Student: What is the target?

Tutor: ZnuC from Urinicoccus, the ATP-binding protein of a zinc importer.

Student: And the site?

Tutor: A stretch of loops and helices with a little strand, rich in aromatic and aliphatic side chains.

Student: Here is the target sequence: MTALSIKNLTFSYGDQDLLRDLSMEVQKGDLALLLGENGSGKSTLLKCILGLLPYQGQIKIFDREVTKNMDLSSISYVPQQGDQINLSFPINVLEYVLLGLYQSFNFFKQPSRTNKARALDILEDLGLASLASQPVQTLSGGQRQRVFIAQALVKNPRLLILDEPTVGIDSHHLASFKELLAQLRGDRDLTILMVTHDPDFKNLPDAQVYMLSRGVLSHG

And the starting 68-residue minibinder: SILRMMLYIFLYYIQSPLRIKYYSDEEFDFMFPIIERMAKETKDPELQELFQKAKEAYEKYKEERKKQ

Folding the sequences together gives this model.
Amino acid sequence: MTALSIKNLTFSYGDQDLLRDLSMEVQKGDLALLLGENGSGKSTLLKCILGLLPYQGQIKIFDREVTKNMDLSSISYVPQQGDQINLSFPINVLEYVLLGLYQSFNFFKQPSRTNKARALDILEDLGLASLASQPVQTLSGGQRQRVFIAQALVKNPRLLILDEPTVGIDSHHLASFKELLAQLRGDRDLTILMVTHDPDFKNLPDAQVYMLSRGVLSHG
Amino acid sequence: SILRMMLYIFLYYIQSPLRIKYYSDEEFDFMFPIIERMAKETKDPELQELFQKAKEAYEKYKEERKKQ
């Protein structure tokens, strides 16, 4: 069963083709790795997948066409490091994870006891339970990345998209992150698309690897 | 408090790279006067500071919206 299907995707900005005739498939429950240098088109491809850019060709997520107005309820996106979020305010870890429940207009709804329990369970699974009351800005880069993933998981998505998730993780701790990926894959209902420029992930076992170079995709 | 969580939601989503997928311009324009009115009623200096950050983020968002 296909989670993500891209057929003959082309995207141009002005007279320049930034993505050129790309096709790829990600099966439900799989880990797909999109490897590419900076400037290869990774961010452009993610924006097309998320319905932020007009494209030629076809993109489907769980057999539904990607459109500007598509429903994101089954999709969680973890942006690179999350620095577009102003962390100068003292939101704690539990509060931050609960924000993932507010991706639709329910601004006035207080978190239920059930929602708080689910958020705490996810934090425990990710080794963050003791940090629940700590401000997010006091955490290490690796701890913050796990908090961002916890927030993405709280709504129980079917597709998790990770944009450069190892930025800010010490190179000596990459093995721990690879173990986290294996843990997340243990849920048969979770499909993961990870975008990275780190070639150390090329040989990750049981991952479907795609290489992006100058807007052209190939199997690794 | 209710206002604290509302301010966190507003700040997080208005600054999100996916903000246009989550909330419409009309929804942000609806949210802001509500948090503004509630902020005028509170004496809590932490909530006043948090509201000032939300106001700055909203003004930045409105500026960016005009350029589109």

Tutor: Every structure and outcome we discuss is computed, with no experimental confirmation. Each mutant is built on the running best and compared with it. Substituted residues are the binder's, and their partners are the target's.

Student: The first mutant combines tyrosine 12 to histidine, proline 17 to glutamate and isoleucine 20 to glycine. Tyr12 packs against Ile85, Tyr96, Leu99 and Gln151, also hydrogen-bonding to Gln151. Pro17 touches Pro79, and Ile20 touches Leu52. Is the mutant predicted to bind less effectively?

Tutor: Yes, less effectively. His12 keeps the hydrogen bond but loses Ile85, Glu17 trades Pro79 for a hydrogen bond to Tyr77, and Gly20 has no steady partner. Lost hydrophobic packing may be the cost, though no single substitution can be blamed.

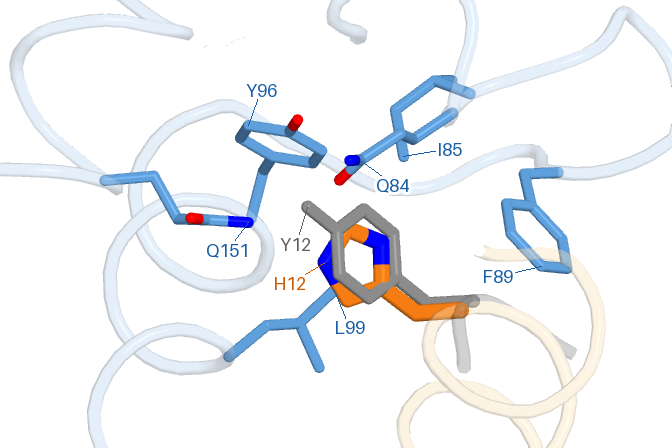
Tyrosine 12 to histidine near Ile85, Tyr96, Leu99 and Gln151, with the old side chain gray, the new one orange and target residues blue. Dashes in these pictures mark polar contacts in a single prediction; the text follows the consensus of the predictions, so the two can differ.

Student: Met5, in the first helix, only grazes Glu95, Leu98, Leu99 and Tyr102. How does methionine 5 to phenylalanine look for predicted binding?

Tutor: Promising: it improves, and this mutant becomes the running best. Phe5 packs against all of those and Pro111. The broad, rigid ring probably fills a mostly hydrophobic patch that methionine only skims.

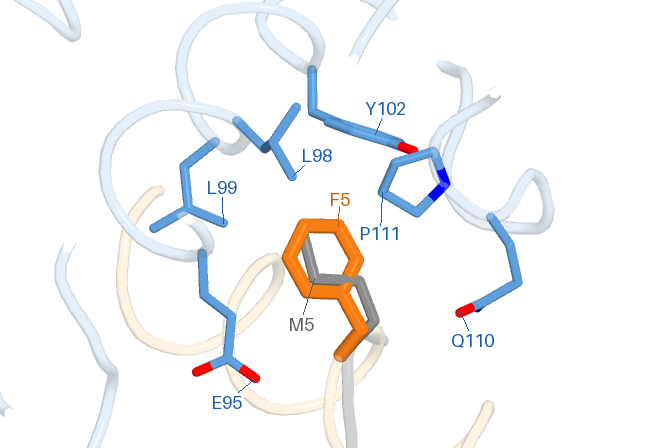
Methionine 5 to phenylalanine among Glu95, Leu98, Leu99, Tyr102 and Pro111.

Student: Phe10, in the same helix, just brushes Phe107. Should phenylalanine 10 to lysine be avoided?

Tutor: Yes, predicted binding drops sharply, and no reliable bound arrangement emerges. So slight a contact doesn't explain that; perhaps the ring supports the binder's own fold.

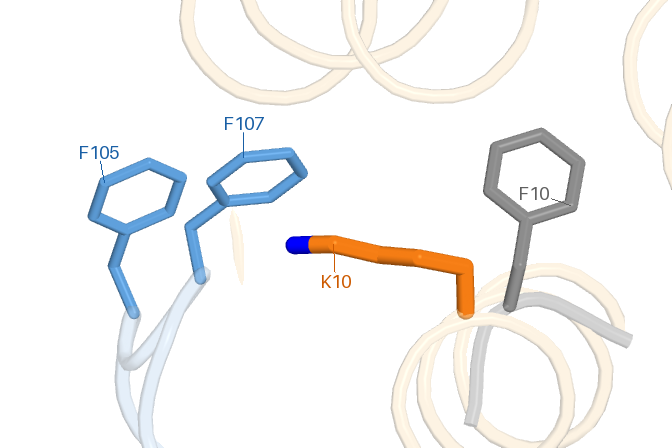
Phenylalanine 10 to lysine near Phe105 and Phe107.

Student: Tyr22, in the loop after that helix, rests on Leu72 and Gln103. Does tyrosine 22 to asparagine make the binder less effective in the predictions?

Tutor: Yes, far less. Asn22 still touches Gln103 and hydrogen-bonds to its backbone, but loses Leu72. A small polar group apparently cannot replace the ring.

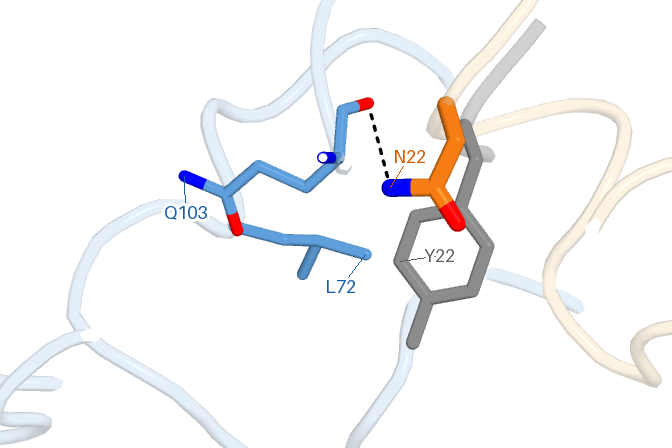
Tyrosine 22 to asparagine beside Leu72 and Gln103.

Student: Leu11, in the first helix, packs against Phe89. What is the outlook for leucine 11 to glutamine?

Tutor: Poor; computed binding deteriorates. Gln11 leaves Phe89 and only grazes Asn86 and Ser88. A polar amide is probably a worse partner for that aromatic ring.

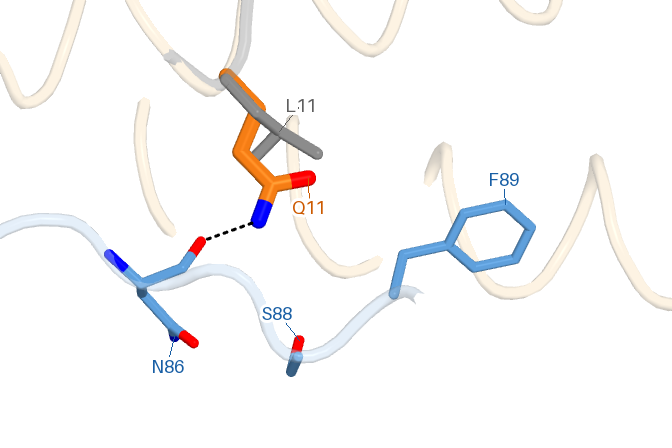
Leucine 11 to glutamine near Asn86, Ser88 and Phe89.

Student: Phe30, in the second helix, lies against Phe105 and Phe108. Should phenylalanine 30 to tyrosine be avoided?

Tutor: Not necessarily; it is predicted to be neutral, so the running best stands. Tyr30 keeps both contacts, and its hydroxyl seems to add nothing.

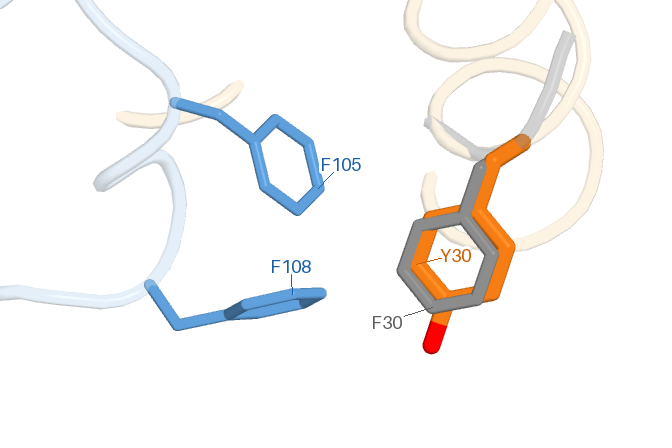
Phenylalanine 30 to tyrosine beside Phe105 and Phe108.

Student: Lys53, in the third helix, hydrogen-bonds to the side chain and backbone of Ser88. Does lysine 53 to leucine weaken modelled binding?

Tutor: No, it is about equal, and Lys53 stays. Leu53 exchanges the hydrogen bonds for packing against Phe89, which may be an even trade.

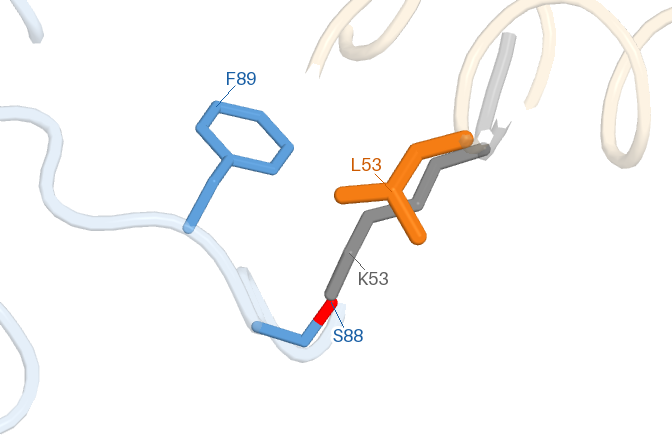
Lysine 53 to leucine near Ser88 and Phe89.

Student: Leu18, in the loop, nestles against the target's Leu50, Leu52 and Tyr77. How does leucine 18 to phenylalanine look?

Tutor: Poor; predicted binding worsens. Phe18 has the same partners, but the binder's Tyr13 loses its packing against Leu99. The larger ring may nudge the neighbouring helix out of place.

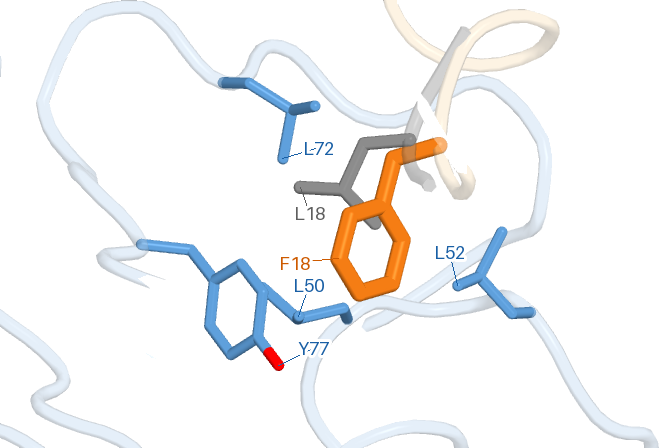
Leucine 18 to phenylalanine among the target's Leu50, Leu52 and Tyr77.

Student: Back to Leu11 and its contact with Phe89. Should leucine 11 to phenylalanine be avoided?

Tutor: Yes, expected binding drops. Phe11 keeps Phe89 and adds Asn86, so the contacts don't explain the loss. Since glutamine also does worse, leucine's size and shape may matter along with its hydrophobicity.

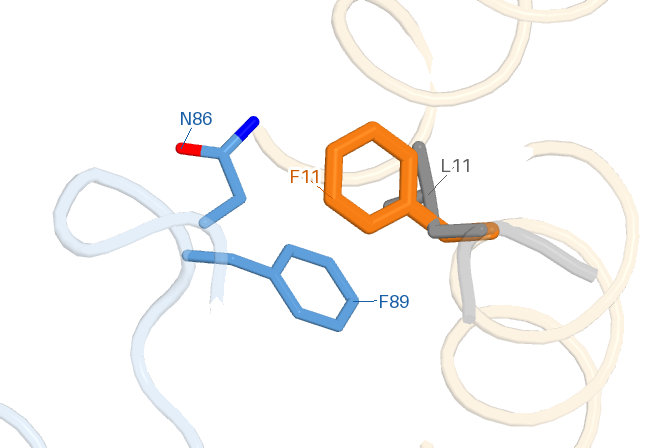
Leucine 11 to phenylalanine beside Asn86 and Phe89.

Student: And Phe10, with its faint touch on Phe107: is phenylalanine 10 to glutamate predicted to make the binder less effective?

Tutor: Yes, much less. Glu10 still brushes Phe107, but the binder's Phe5 and Ile9 lose Tyr102, and its Met6 loses Phe108. Either charge is costly here, which suggests that the ring helps hold the helix in position.

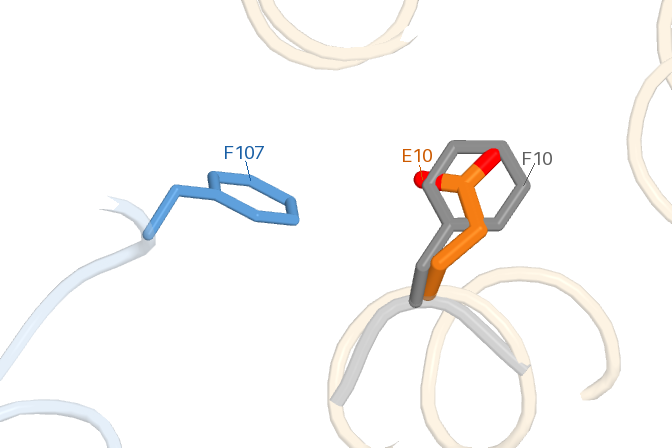
Phenylalanine 10 to glutamate near Phe107.

Student: Tyr23, in the loop, hydrogen-bonds to the backbones of Tyr102 and Ser104 and packs against Ser104 and Phe105. How does tyrosine 23 to leucine look?

Tutor: Very poor; modelled binding deteriorates steeply. Leu23 touches only Ser104, and the binder's Tyr13 and Tyr22 lose packing too. Leucine has neither ring nor hydroxyl, so it probably cannot anchor this loop.

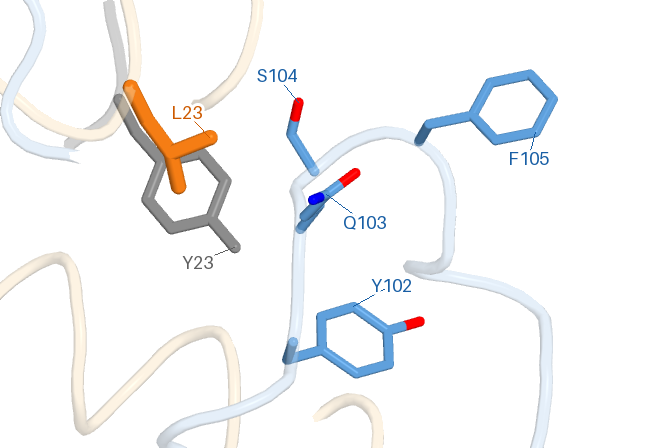
Tyrosine 23 to leucine beside Tyr102, Ser104 and Phe105.

Student: Tyr8, in the first helix, packs against Phe89, Ile91 and Glu95 and hydrogen-bonds to the Pro90 backbone. Should tyrosine 8 to tryptophan be avoided?

Tutor: Not necessarily; the prediction is neutral, and Tyr8 stays. Trp8 keeps Phe89 and Ile91, while the binder's Arg4 takes over the Pro90 hydrogen bond and forms a salt bridge with Glu95. Those gains may offset the contacts lost.

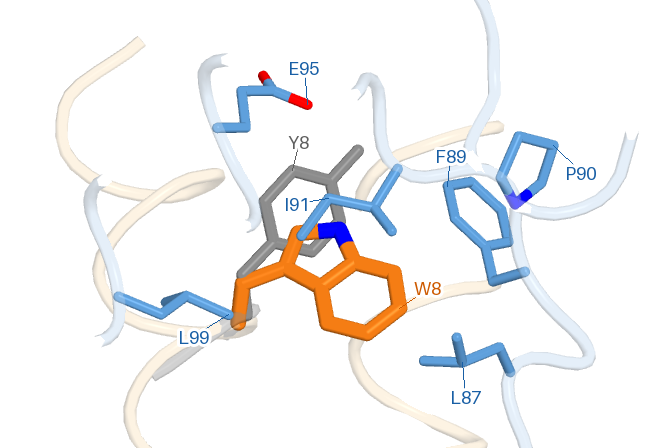
Tyrosine 8 to tryptophan among Phe89, Pro90, Ile91 and Glu95.

Student: Next come tyrosine 13 to threonine, tyrosine 22 to glutamine and lysine 53 to threonine, together. Tyr13 packs against Leu99, Tyr102 and Gln103 and hydrogen-bonds to the Leu99 backbone. Tyr22 rests on Leu72 and Gln103, and Lys53 bonds to Ser88. Is this mutant expected to bind less effectively?

Tutor: Yes, far less. Thr13 and Gln22 make no lasting contact, and Thr53 merely grazes Phe89. Removing both rings probably strips away much of the central packing, but the effects can't be separated.

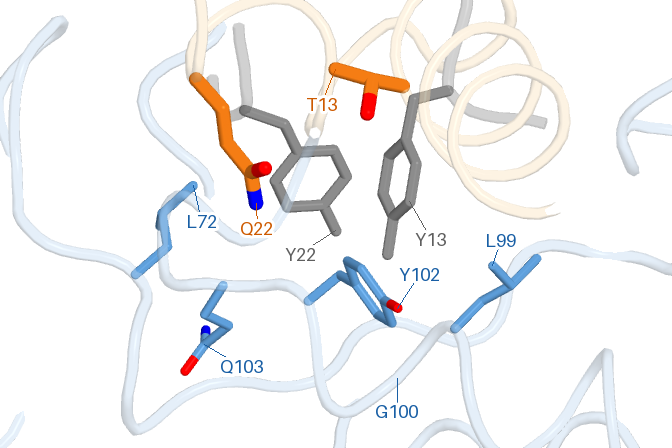
Tyrosine 13 to threonine and tyrosine 22 to glutamine near Leu72, Leu99, Tyr102 and Gln103.

Student: With Tyr22 against Leu72 and Gln103, how does tyrosine 22 to phenylalanine look?

Tutor: Poor; predicted binding deteriorates, though less than with asparagine. Phe22 keeps both partners, but the binder's Tyr23 loses Ser104 and its Tyr13 loses packing against Leu99. The hydroxyl may help set the loop's shape.

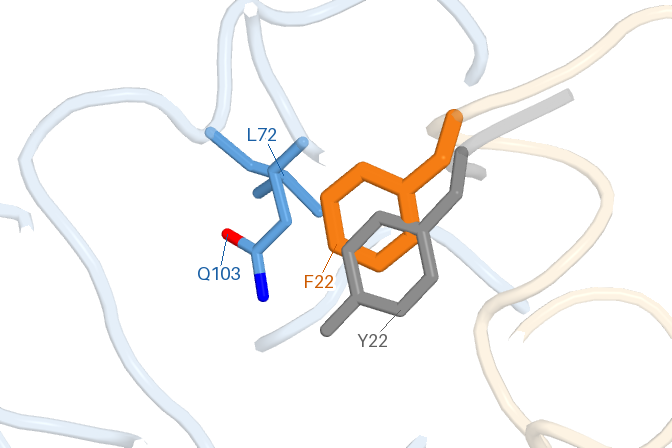
Tyrosine 22 to phenylalanine beside Leu72 and Gln103.

Student: Ile35, in the second helix, touches Phe107. Should isoleucine 35 to leucine be avoided?

Tutor: Not necessarily; computed binding is about the same, so Ile35 stays. Leu35 keeps the contact, suggesting that either branching pattern fits.

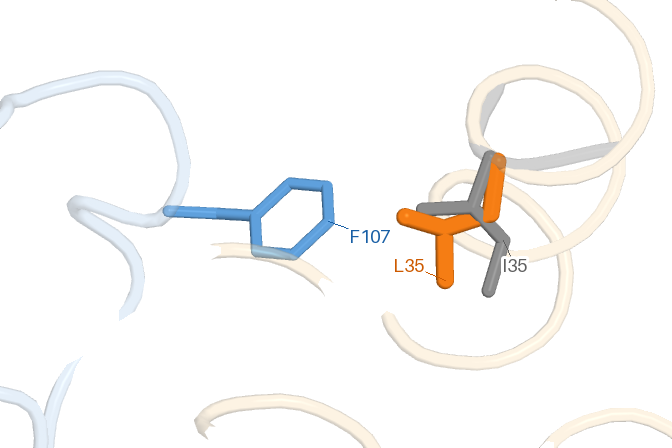
Isoleucine 35 to leucine beside Phe107.

Student: Take Tyr22 again, on Leu72 and Gln103. Does tyrosine 22 to isoleucine reduce predicted binding?

Tutor: Yes, greatly. Ile22 holds only Gln103, while the binder's Tyr13 and Ile20 lose packing. Hydrophobicity alone seems insufficient: a ring limits the damage here, and tyrosine does best.

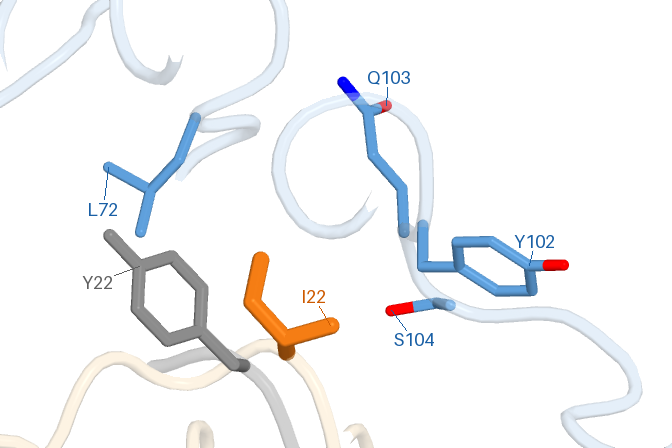
Tyrosine 22 to isoleucine near Leu72 and Gln103.

Student: Another mutant joins tyrosine 8 to alanine, glutamine 15 to phenylalanine and tyrosine 22 to asparagine. Tyr8 contacts Phe89, Pro90, Ile91 and Glu95; Gln15 touches Ile85; Tyr22 touches Leu72 and Gln103. How does it look?

Tutor: Very poor; modelled binding falls a long way. Ala8 retains only Phe89, Phe15 finds no stable partner, and Asn22 keeps only Gln103. Asn22 causes a large predicted loss by itself, so this says little about the other two.

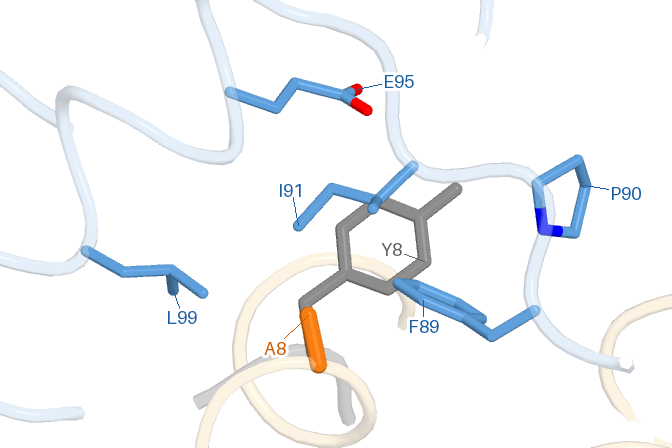
Tyrosine 8 to alanine near Phe89, Pro90, Ile91 and Glu95.

Student: Now take isoleucine 2 to glycine, phenylalanine 30 to glutamate and glutamate 49 to alanine. Ile2, near the chain's start, touches Gln110; Phe30 lies against Phe105 and Phe108; Glu49, in the third helix, has no steady partner. Should this combination be avoided?

Tutor: No, it boosts predicted binding and becomes the running best. Gly2 hardly reaches Gln110, Glu30 keeps only Phe105, and Ala49 stays clear of the target. The contacts don't explain the gain, and no one substitution can take the credit.

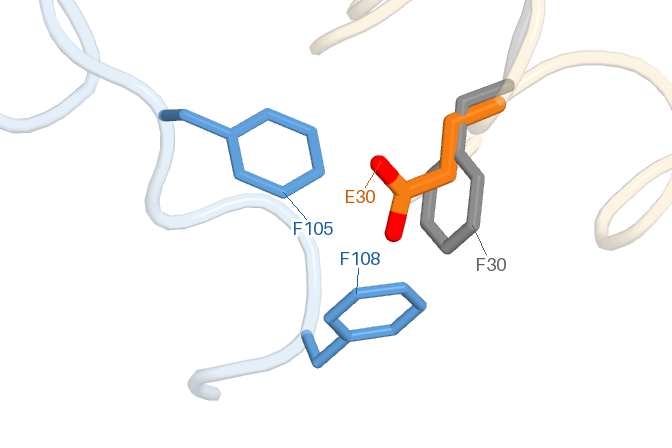
Phenylalanine 30 to glutamate beside Phe105 and Phe108.

Student: Which design is best overall?

Tutor: That one, carrying Gly2, Phe5, Glu30 and Ala49. It is predicted to bind far better than the start, with a confidently modelled interface.

Its sequence is: SGLRFMLYIFLYYIQSPLRIKYYSDEEFDEMFPIIERMAKETKDPELQALFQKAKEAYEKYKEERKKQ

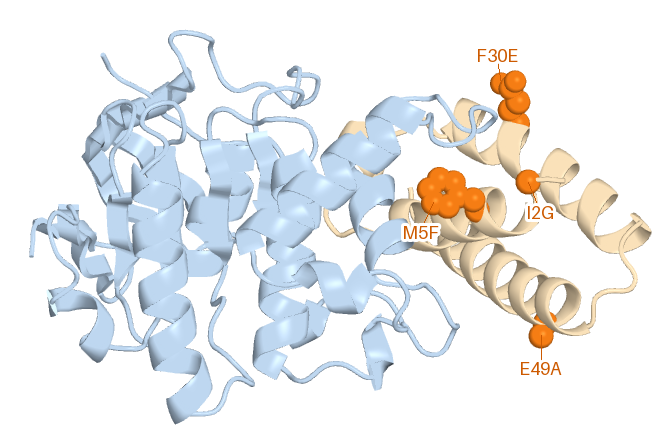
The final complex, with the target pale blue, the binder pale orange and side chains that differ from the start as orange spheres.

Student: So what does this target want from a binder?

Tutor: The predictions favor an aromatic-rich first helix: phenylalanine at 5 against the target's Leu98, Leu99 and Tyr102, and tyrosine or tryptophan at 8 against its Phe89 and Ile91. The binder's Tyr12 and Tyr13 look central too, though they change only in combinations. In the loop, tyrosines at 22 and 23 are favored along the target's Tyr102 to Phe105 stretch, offering rings and hydroxyls. Leucine is preferred at 11 and 18, and phenylalanine at 10 despite its slight contact. Binder positions 30, 35 and 53 are more forgiving.

The predictions argue against charge at 10, glutamine at 11, phenylalanine at 11 or 18, and above all losing the ring at 22 or 23.